A protein surface crowded with lysine and arginine poses an awkward problem for a binder: the charged tips need water or polar partners, while the long carbon stems suit nonpolar company. On the J domain of chaperone protein DnaJ 1 from Aquifex aeolicus, such residues share a helical surface with aromatic rings, beside a loop of histidine, proline, aspartate and isoleucine.

The target sequence is: DYYEILGVNRDATKEEIKKAYRKLVRIYHPDINPDPSAQEKFKEINEAYHVLIDDERRSEYDAIL

The starting binder is an antibody Fv: VH: QVELVQSGAEVKKPGESLKISCKGSGYTFTMYAIGWVRQAPGKGLEWMGEIDPILDVSEYSPSFQGQVTISADKSISTAYLQWSSLKASDTAMYYCARLTASSTAMLYWGQGTLVTVSS VL: DIALTQPASVSGSPGQSITISCTGTSSDPDFLDRLSWYQQHPGKAPKLMIYEVSKRPSGVSNRFSGSKSGNTASLTISGLQAEDEADYYCSSYDDDLGRHVFGGGTKLTVL

In silico complex, binder last:
């Protein structure tokens, strides 16, 4: 799930989510890590962040869990 | 070949609104953050904030939080800095800059937009 | 509180080496690992000279080098030239706060 992808708890604050995202970008950004497997990971990280950083999208995601 | 082109100089009065732009070219716009830096006349550089264009997420310096809005339109590869009500103290040169992939430094800089706010 | 402190000015003669210091204060123990240096000539946009302490972007002369020790980062310019006369800013990124900060700037005069 998205929380596992970012490595944060389900009760993570927005600031914890932002910090986790920044750290993962430094590992997986295509200009930093050209490995195709890392590029796939980068897409997953962006999808997770896109949902979890927005209150409405996060609430909808949590309801499905 | 990476280029950031900013909108032209502005002369405004206190209380007026303003939106200045920064158009990126020569790279994939959504892959890097765009930061905004202020330099008051005769003064040093101040980081105002930045935006991640793919995620539409902005970060602000505490000094500028609530004072400006940073936004982007990824369909035209353009970032914006916007004031709802200008003050004379907003008179400064404003630079946009594209960050490194790690977002630790400002690698490519726009030419600057001079904003003059006077009665 | 995060802050970067630079001397107001430094000077050197053509052909010499000079060093500009940047001393940091932050609760983030890795704060200076993300330090960068910018050169700004009068009326021009800043130019990135060094990032992540010691890395040079493409097109920057190897006369410019960076290092750190403890809470102090240093920019060293060897073989000083007249065109090196400019303002120099250090900047770093606090990963816990998600914020950049600039030092106050150092005016380099080439005598």

All structures and binding outcomes here are computed, and none is measured. Binder residues carry H: for the heavy chain or L: for the light chain, and target residues have no prefix. Numbering runs sequentially along each chain, without an antibody scheme. Each trial makes one replacement in the template, the best design so far, and is judged against it.

How does H:A101->Y in CDR-H3 change affinity for the target? It probably lowers it sharply. The alanine rests against H29 and I32 in the target's loop, whereas the tyrosine variant has no reliable bound pose. A likely reading is that a spot suited to a methyl group cannot hold a ring. Alanine stays.

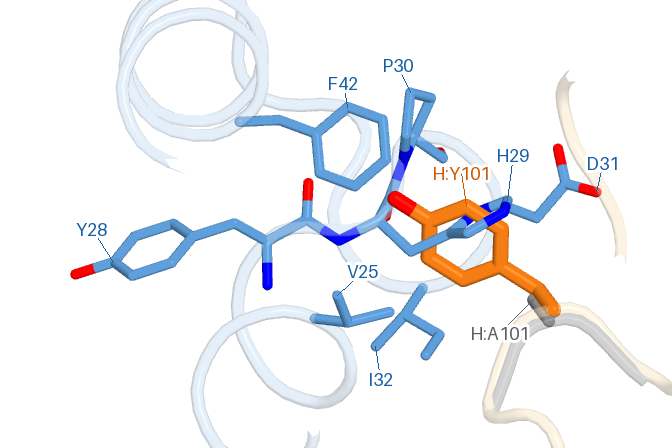
H:A101->Y laid onto the template's pose near H29 and I32, with the old side chain gray, the new one orange and target residues blue. Only one of the repeated predictions is pictured each time, with dashes for its possible hydrogen bonds; the discussion ignores those that don't recur across predictions.

Is H:L55->V in CDR-H2 likely to harm binding? No, it is predicted to help. Leucine lies against Y21, Y49 and H50, while the shorter valine meets N46 and Y49. Nearby, H:D52 gains a hydrogen bond to Y21 and H:I54 reaches N46, suggesting that less bulk lets the loop settle closer. This variant becomes the template.

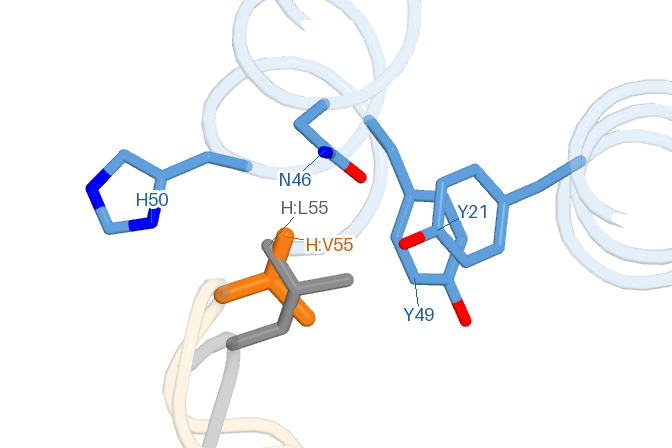
H:L55->V with Y21, N46, Y49 and H50.

Is H:S102->P in CDR-H3 tolerated without loss of affinity? No, predicted affinity falls. Serine only grazes R26 and I32. Proline presses against I32, but H:A101 loses its own contact there, and R22 loses both its hydrogen bond with L:Y93 and its salt bridge with L:D95. The rigid ring may shift how the binder sits, so serine remains.

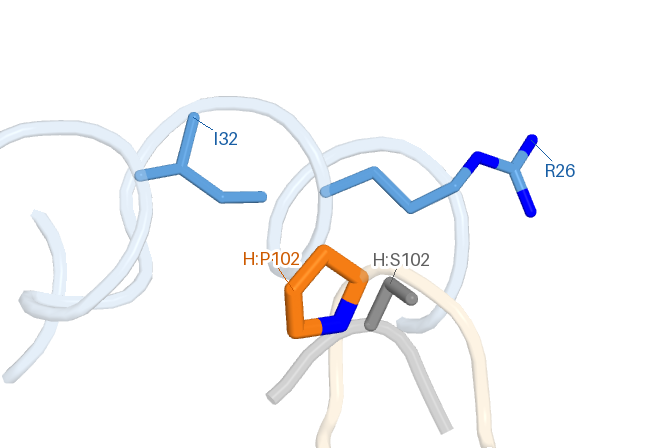
H:S102->P with R26 and I32.

Does L:Y93->F in CDR-L3 improve affinity? Yes, modelled affinity improves. Removing the hydroxyl gives up a hydrogen bond to R22, but the ring still lies against that arginine, and H:M31 picks up packing against H29. Perhaps the hydrogen bond does not repay the cost of taking the hydroxyl out of water. Phenylalanine joins the template.

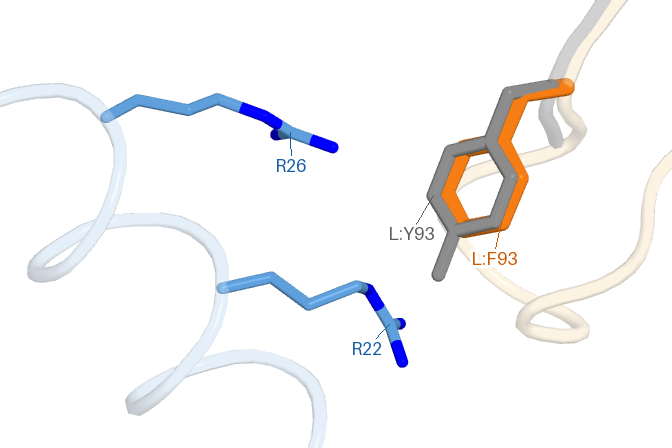
L:Y93->F with R22 and R26.

What does H:S102->Y do to binding strength? Computed binding strength decreases. Tyrosine leans on R26, which serine merely brushes, while H:M31 loses its packing against H29. As with proline, a new local contact seems to come at the expense of the fit elsewhere. The template keeps serine.

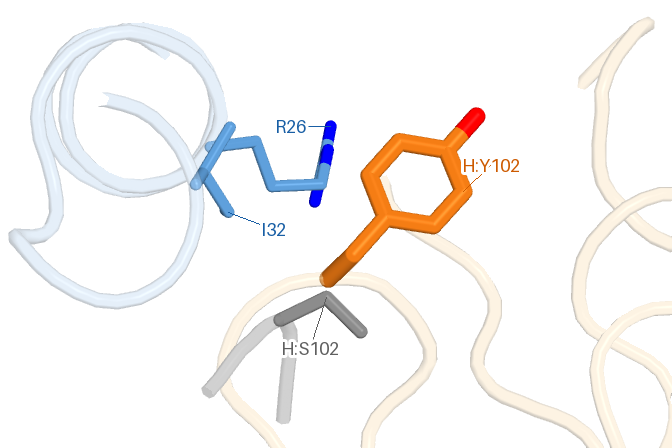
H:S102->Y with R26 and I32.

How does H:Y32->D in CDR-H1 change affinity? It probably lowers it greatly, and the replacement is dropped. Tyrosine lies against H29 and D31 and hydrogen-bonds to D31. The aspartate variant has no dependable pose, so we can only infer the cause: the ring is gone, and a negative charge would face another on D31.

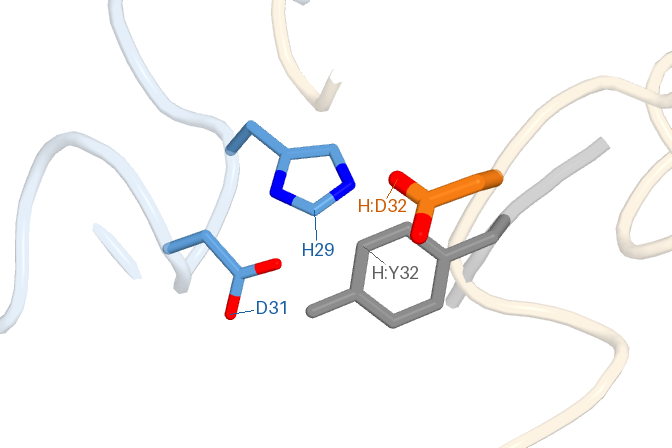
H:Y32->D with H29 and D31.

Is H:Y32->V likely to be harmful to binding? Yes, it is predicted to be very harmful. Again the binder cannot be placed with confidence. Valine is uncharged, so repulsion cannot be the whole story at this position. It presumably lacks the reach to cover H29 and D31, and it has no hydroxyl to offer. Tyrosine stays.

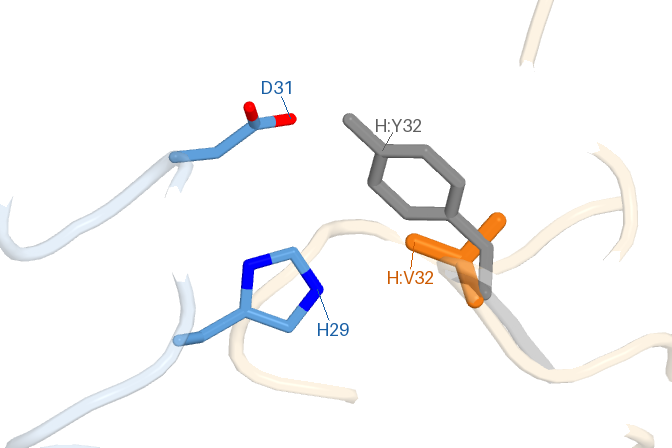
H:Y32->V laid onto the template's pose, with H29 and D31.

Is H:V55->S tolerated without loss of affinity? Yes, predicted affinity is about unchanged. In this template, valine touches N46 and Y49 and has a backbone hydrogen bond with H50. Serine keeps only Y49, but H:V57 gains contact with I53. Since leucine fares worse than valine, modest size may matter more here than hydrophobicity. With no clear gain, valine remains.

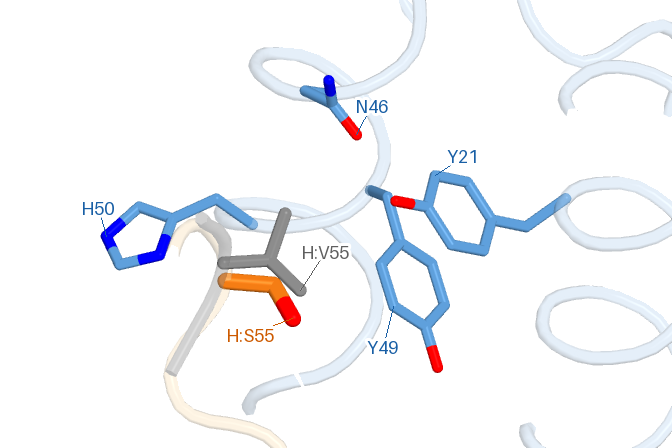
H:V55->S with Y21, N46, Y49 and H50.

Does L:D96->E in CDR-L3 improve affinity? No, modelled affinity holds steady. Both acids form a salt bridge with K19, whose flexible side chain can plausibly adjust to the extra methylene. The template retains aspartate.

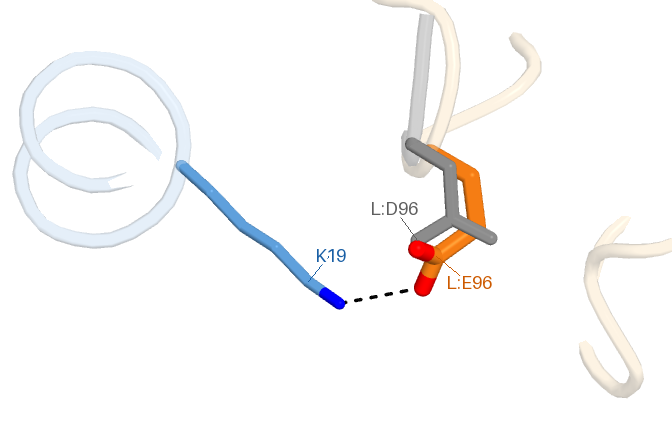
L:D96->E with K19.

What is the impact of H:Y32->N on binding strength? The prediction is a large decrease. Asparagine makes only glancing contact with D31, losing tyrosine's hydrogen bond and its packing against H29. Acidic, nonpolar and neutral polar replacements all fare badly, which points to a need for the long aromatic side chain, although none separates the ring's contribution from the hydroxyl's. Tyrosine is kept.

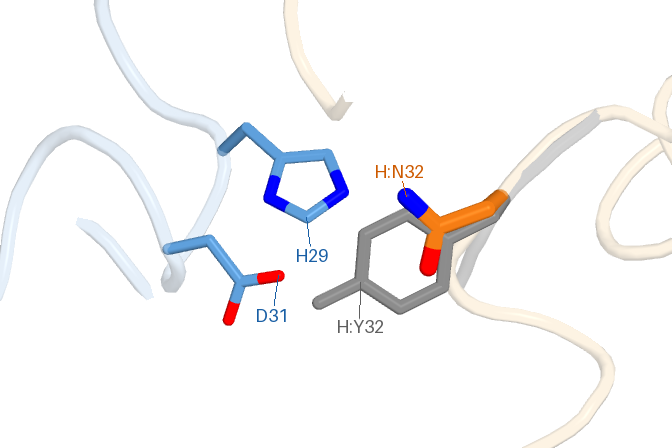
H:Y32->N with H29 and D31.

How does H:D52->N in CDR-H2 change affinity? It probably raises it. Both side chains hydrogen-bond to Y21, so the contacts do not explain the gain. One possibility is that a neutral amide costs less to shield from water than a carboxylate does. Asparagine enters the template.

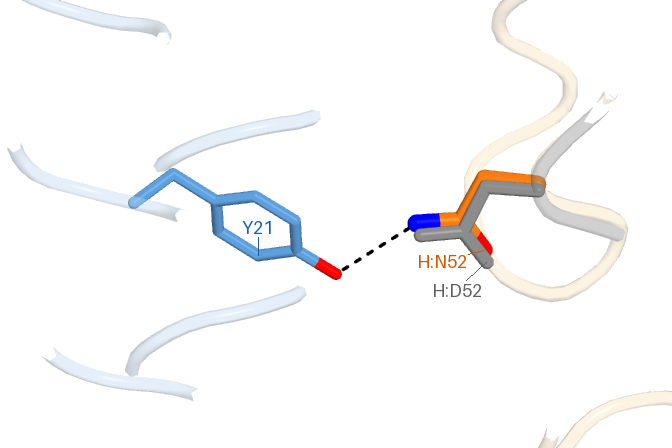
H:D52->N with Y21.

Is H:S103->G in CDR-H3 likely to harm binding? No, it is expected to be neutral. Neither residue makes lasting contact with the target. Neighbouring H:S102 gains a backbone hydrogen bond with R26, but glycine's added flexibility may offset any benefit. The template is unchanged.

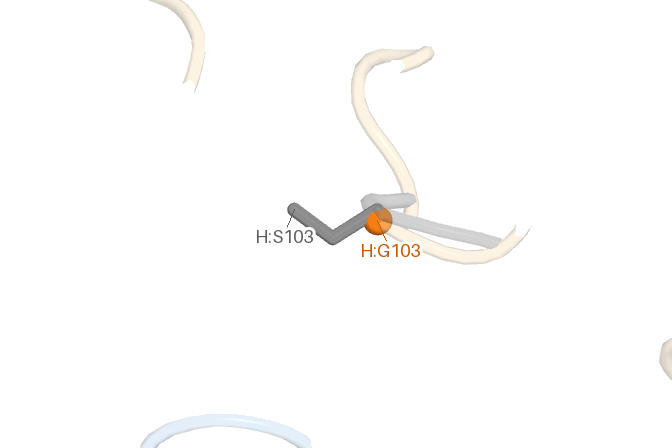
H:S103->G, with no target residue close enough to be drawn.

Is L:D95->F in CDR-L3 tolerated without loss of affinity? No, computed affinity drops. Aspartate forms salt bridges with R22 and R26. Phenylalanine gives these up, keeps the backbone hydrogen bond with R22, and spreads across K19, R22, K23 and R26. Backbone hydrogen bonds also appear between H:V55 and H50 and between L:D96 and R22. On this basic patch, broader contact apparently cannot make up for lost charge pairing. Aspartate stays.

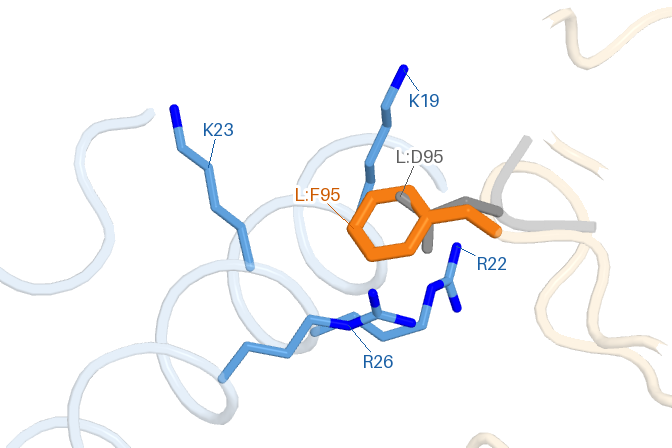
L:D95->F with K19, R22, K23 and R26.

Does L:F93->S improve affinity? No, predicted affinity declines. The ring rests against R22, while serine has no consistent contact with the target. Together with the tyrosine comparison, this suggests that the position benefits from a flat nonpolar face against the arginine more than from a hydroxyl. Phenylalanine remains.

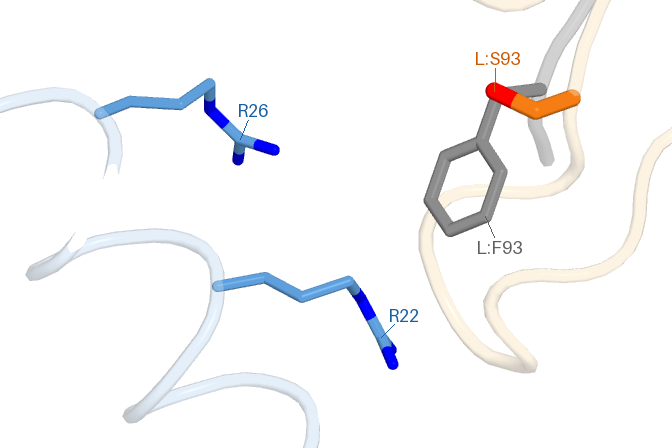
L:F93->S with R22 and R26.

What does L:D96->M do to binding strength? Modelled binding strength is essentially unaffected. The salt bridge with K19 disappears, and methionine only skims the lysine. Since aspartate, glutamate and methionine perform alike, this charge pair seems to add little, perhaps because water competes for it. The template keeps aspartate.

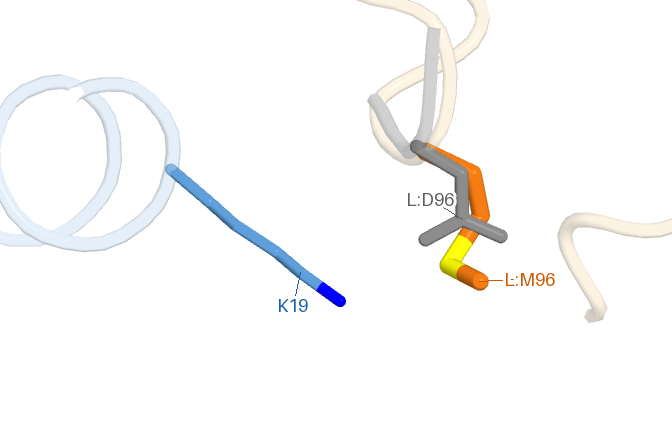
L:D96->M with K19.

How does H:M31->F in CDR-H1 change affinity? It probably leaves it about the same. Either side chain nestles against P30 and F42, and the backbone hydrogen bond with H29 persists. This nonpolar patch appears to accept a flexible chain or a ring equally well. Methionine stays.

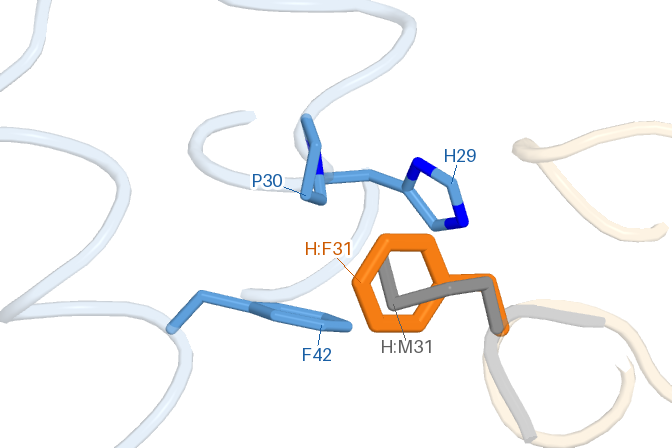
H:M31->F with H29, P30 and F42.

The best design in the series carries H:L55->V, L:Y93->F and H:D52->N. It is predicted to bind far better than the starting design, and its interface is modelled with confidence.

Its sequence is: VH: QVELVQSGAEVKKPGESLKISCKGSGYTFTMYAIGWVRQAPGKGLEWMGEINPIVDVSEYSPSFQGQVTISADKSISTAYLQWSSLKASDTAMYYCARLTASSTAMLYWGQGTLVTVSS VL: DIALTQPASVSGSPGQSITISCTGTSSDPDFLDRLSWYQQHPGKAPKLMIYEVSKRPSGVSNRFSGSKSGNTASLTISGLQAEDEADYYCSSFDDDLGRHVFGGGTKLTVL

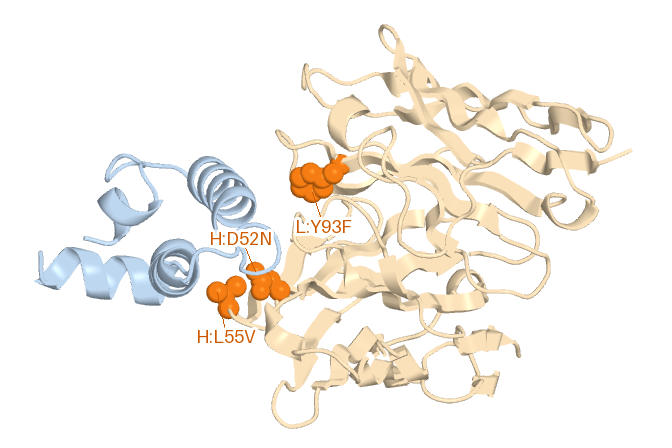
The whole final complex, with the target pale blue, the binder pale orange and the side chains that differ from the start as orange spheres.

So what does this target want? At its loop, the predictions favor tyrosine at H:32 against H29 and D31, a small alanine at H:101 beside H29 and I32, and methionine or phenylalanine at H:31 over P30 and F42. Along the helices, they favor a neutral amide at H:52 to hydrogen-bond with Y21, and a compact residue at H:55 near Y49. The basic patch is best met by phenylalanine at L:93 against R22 and aspartate at L:95 pairing with R22 and R26. H:E59 also pairs with K18, though no trial tests its importance, while L:96 and H:103 accept the replacements tried.

The predictions argue most strongly against shortening H:32 or putting a large ring at H:101. They also disfavor proline or tyrosine at H:102, leucine at H:55, losing the ring at L:93, and trading the charge at L:95 for a wider nonpolar contact.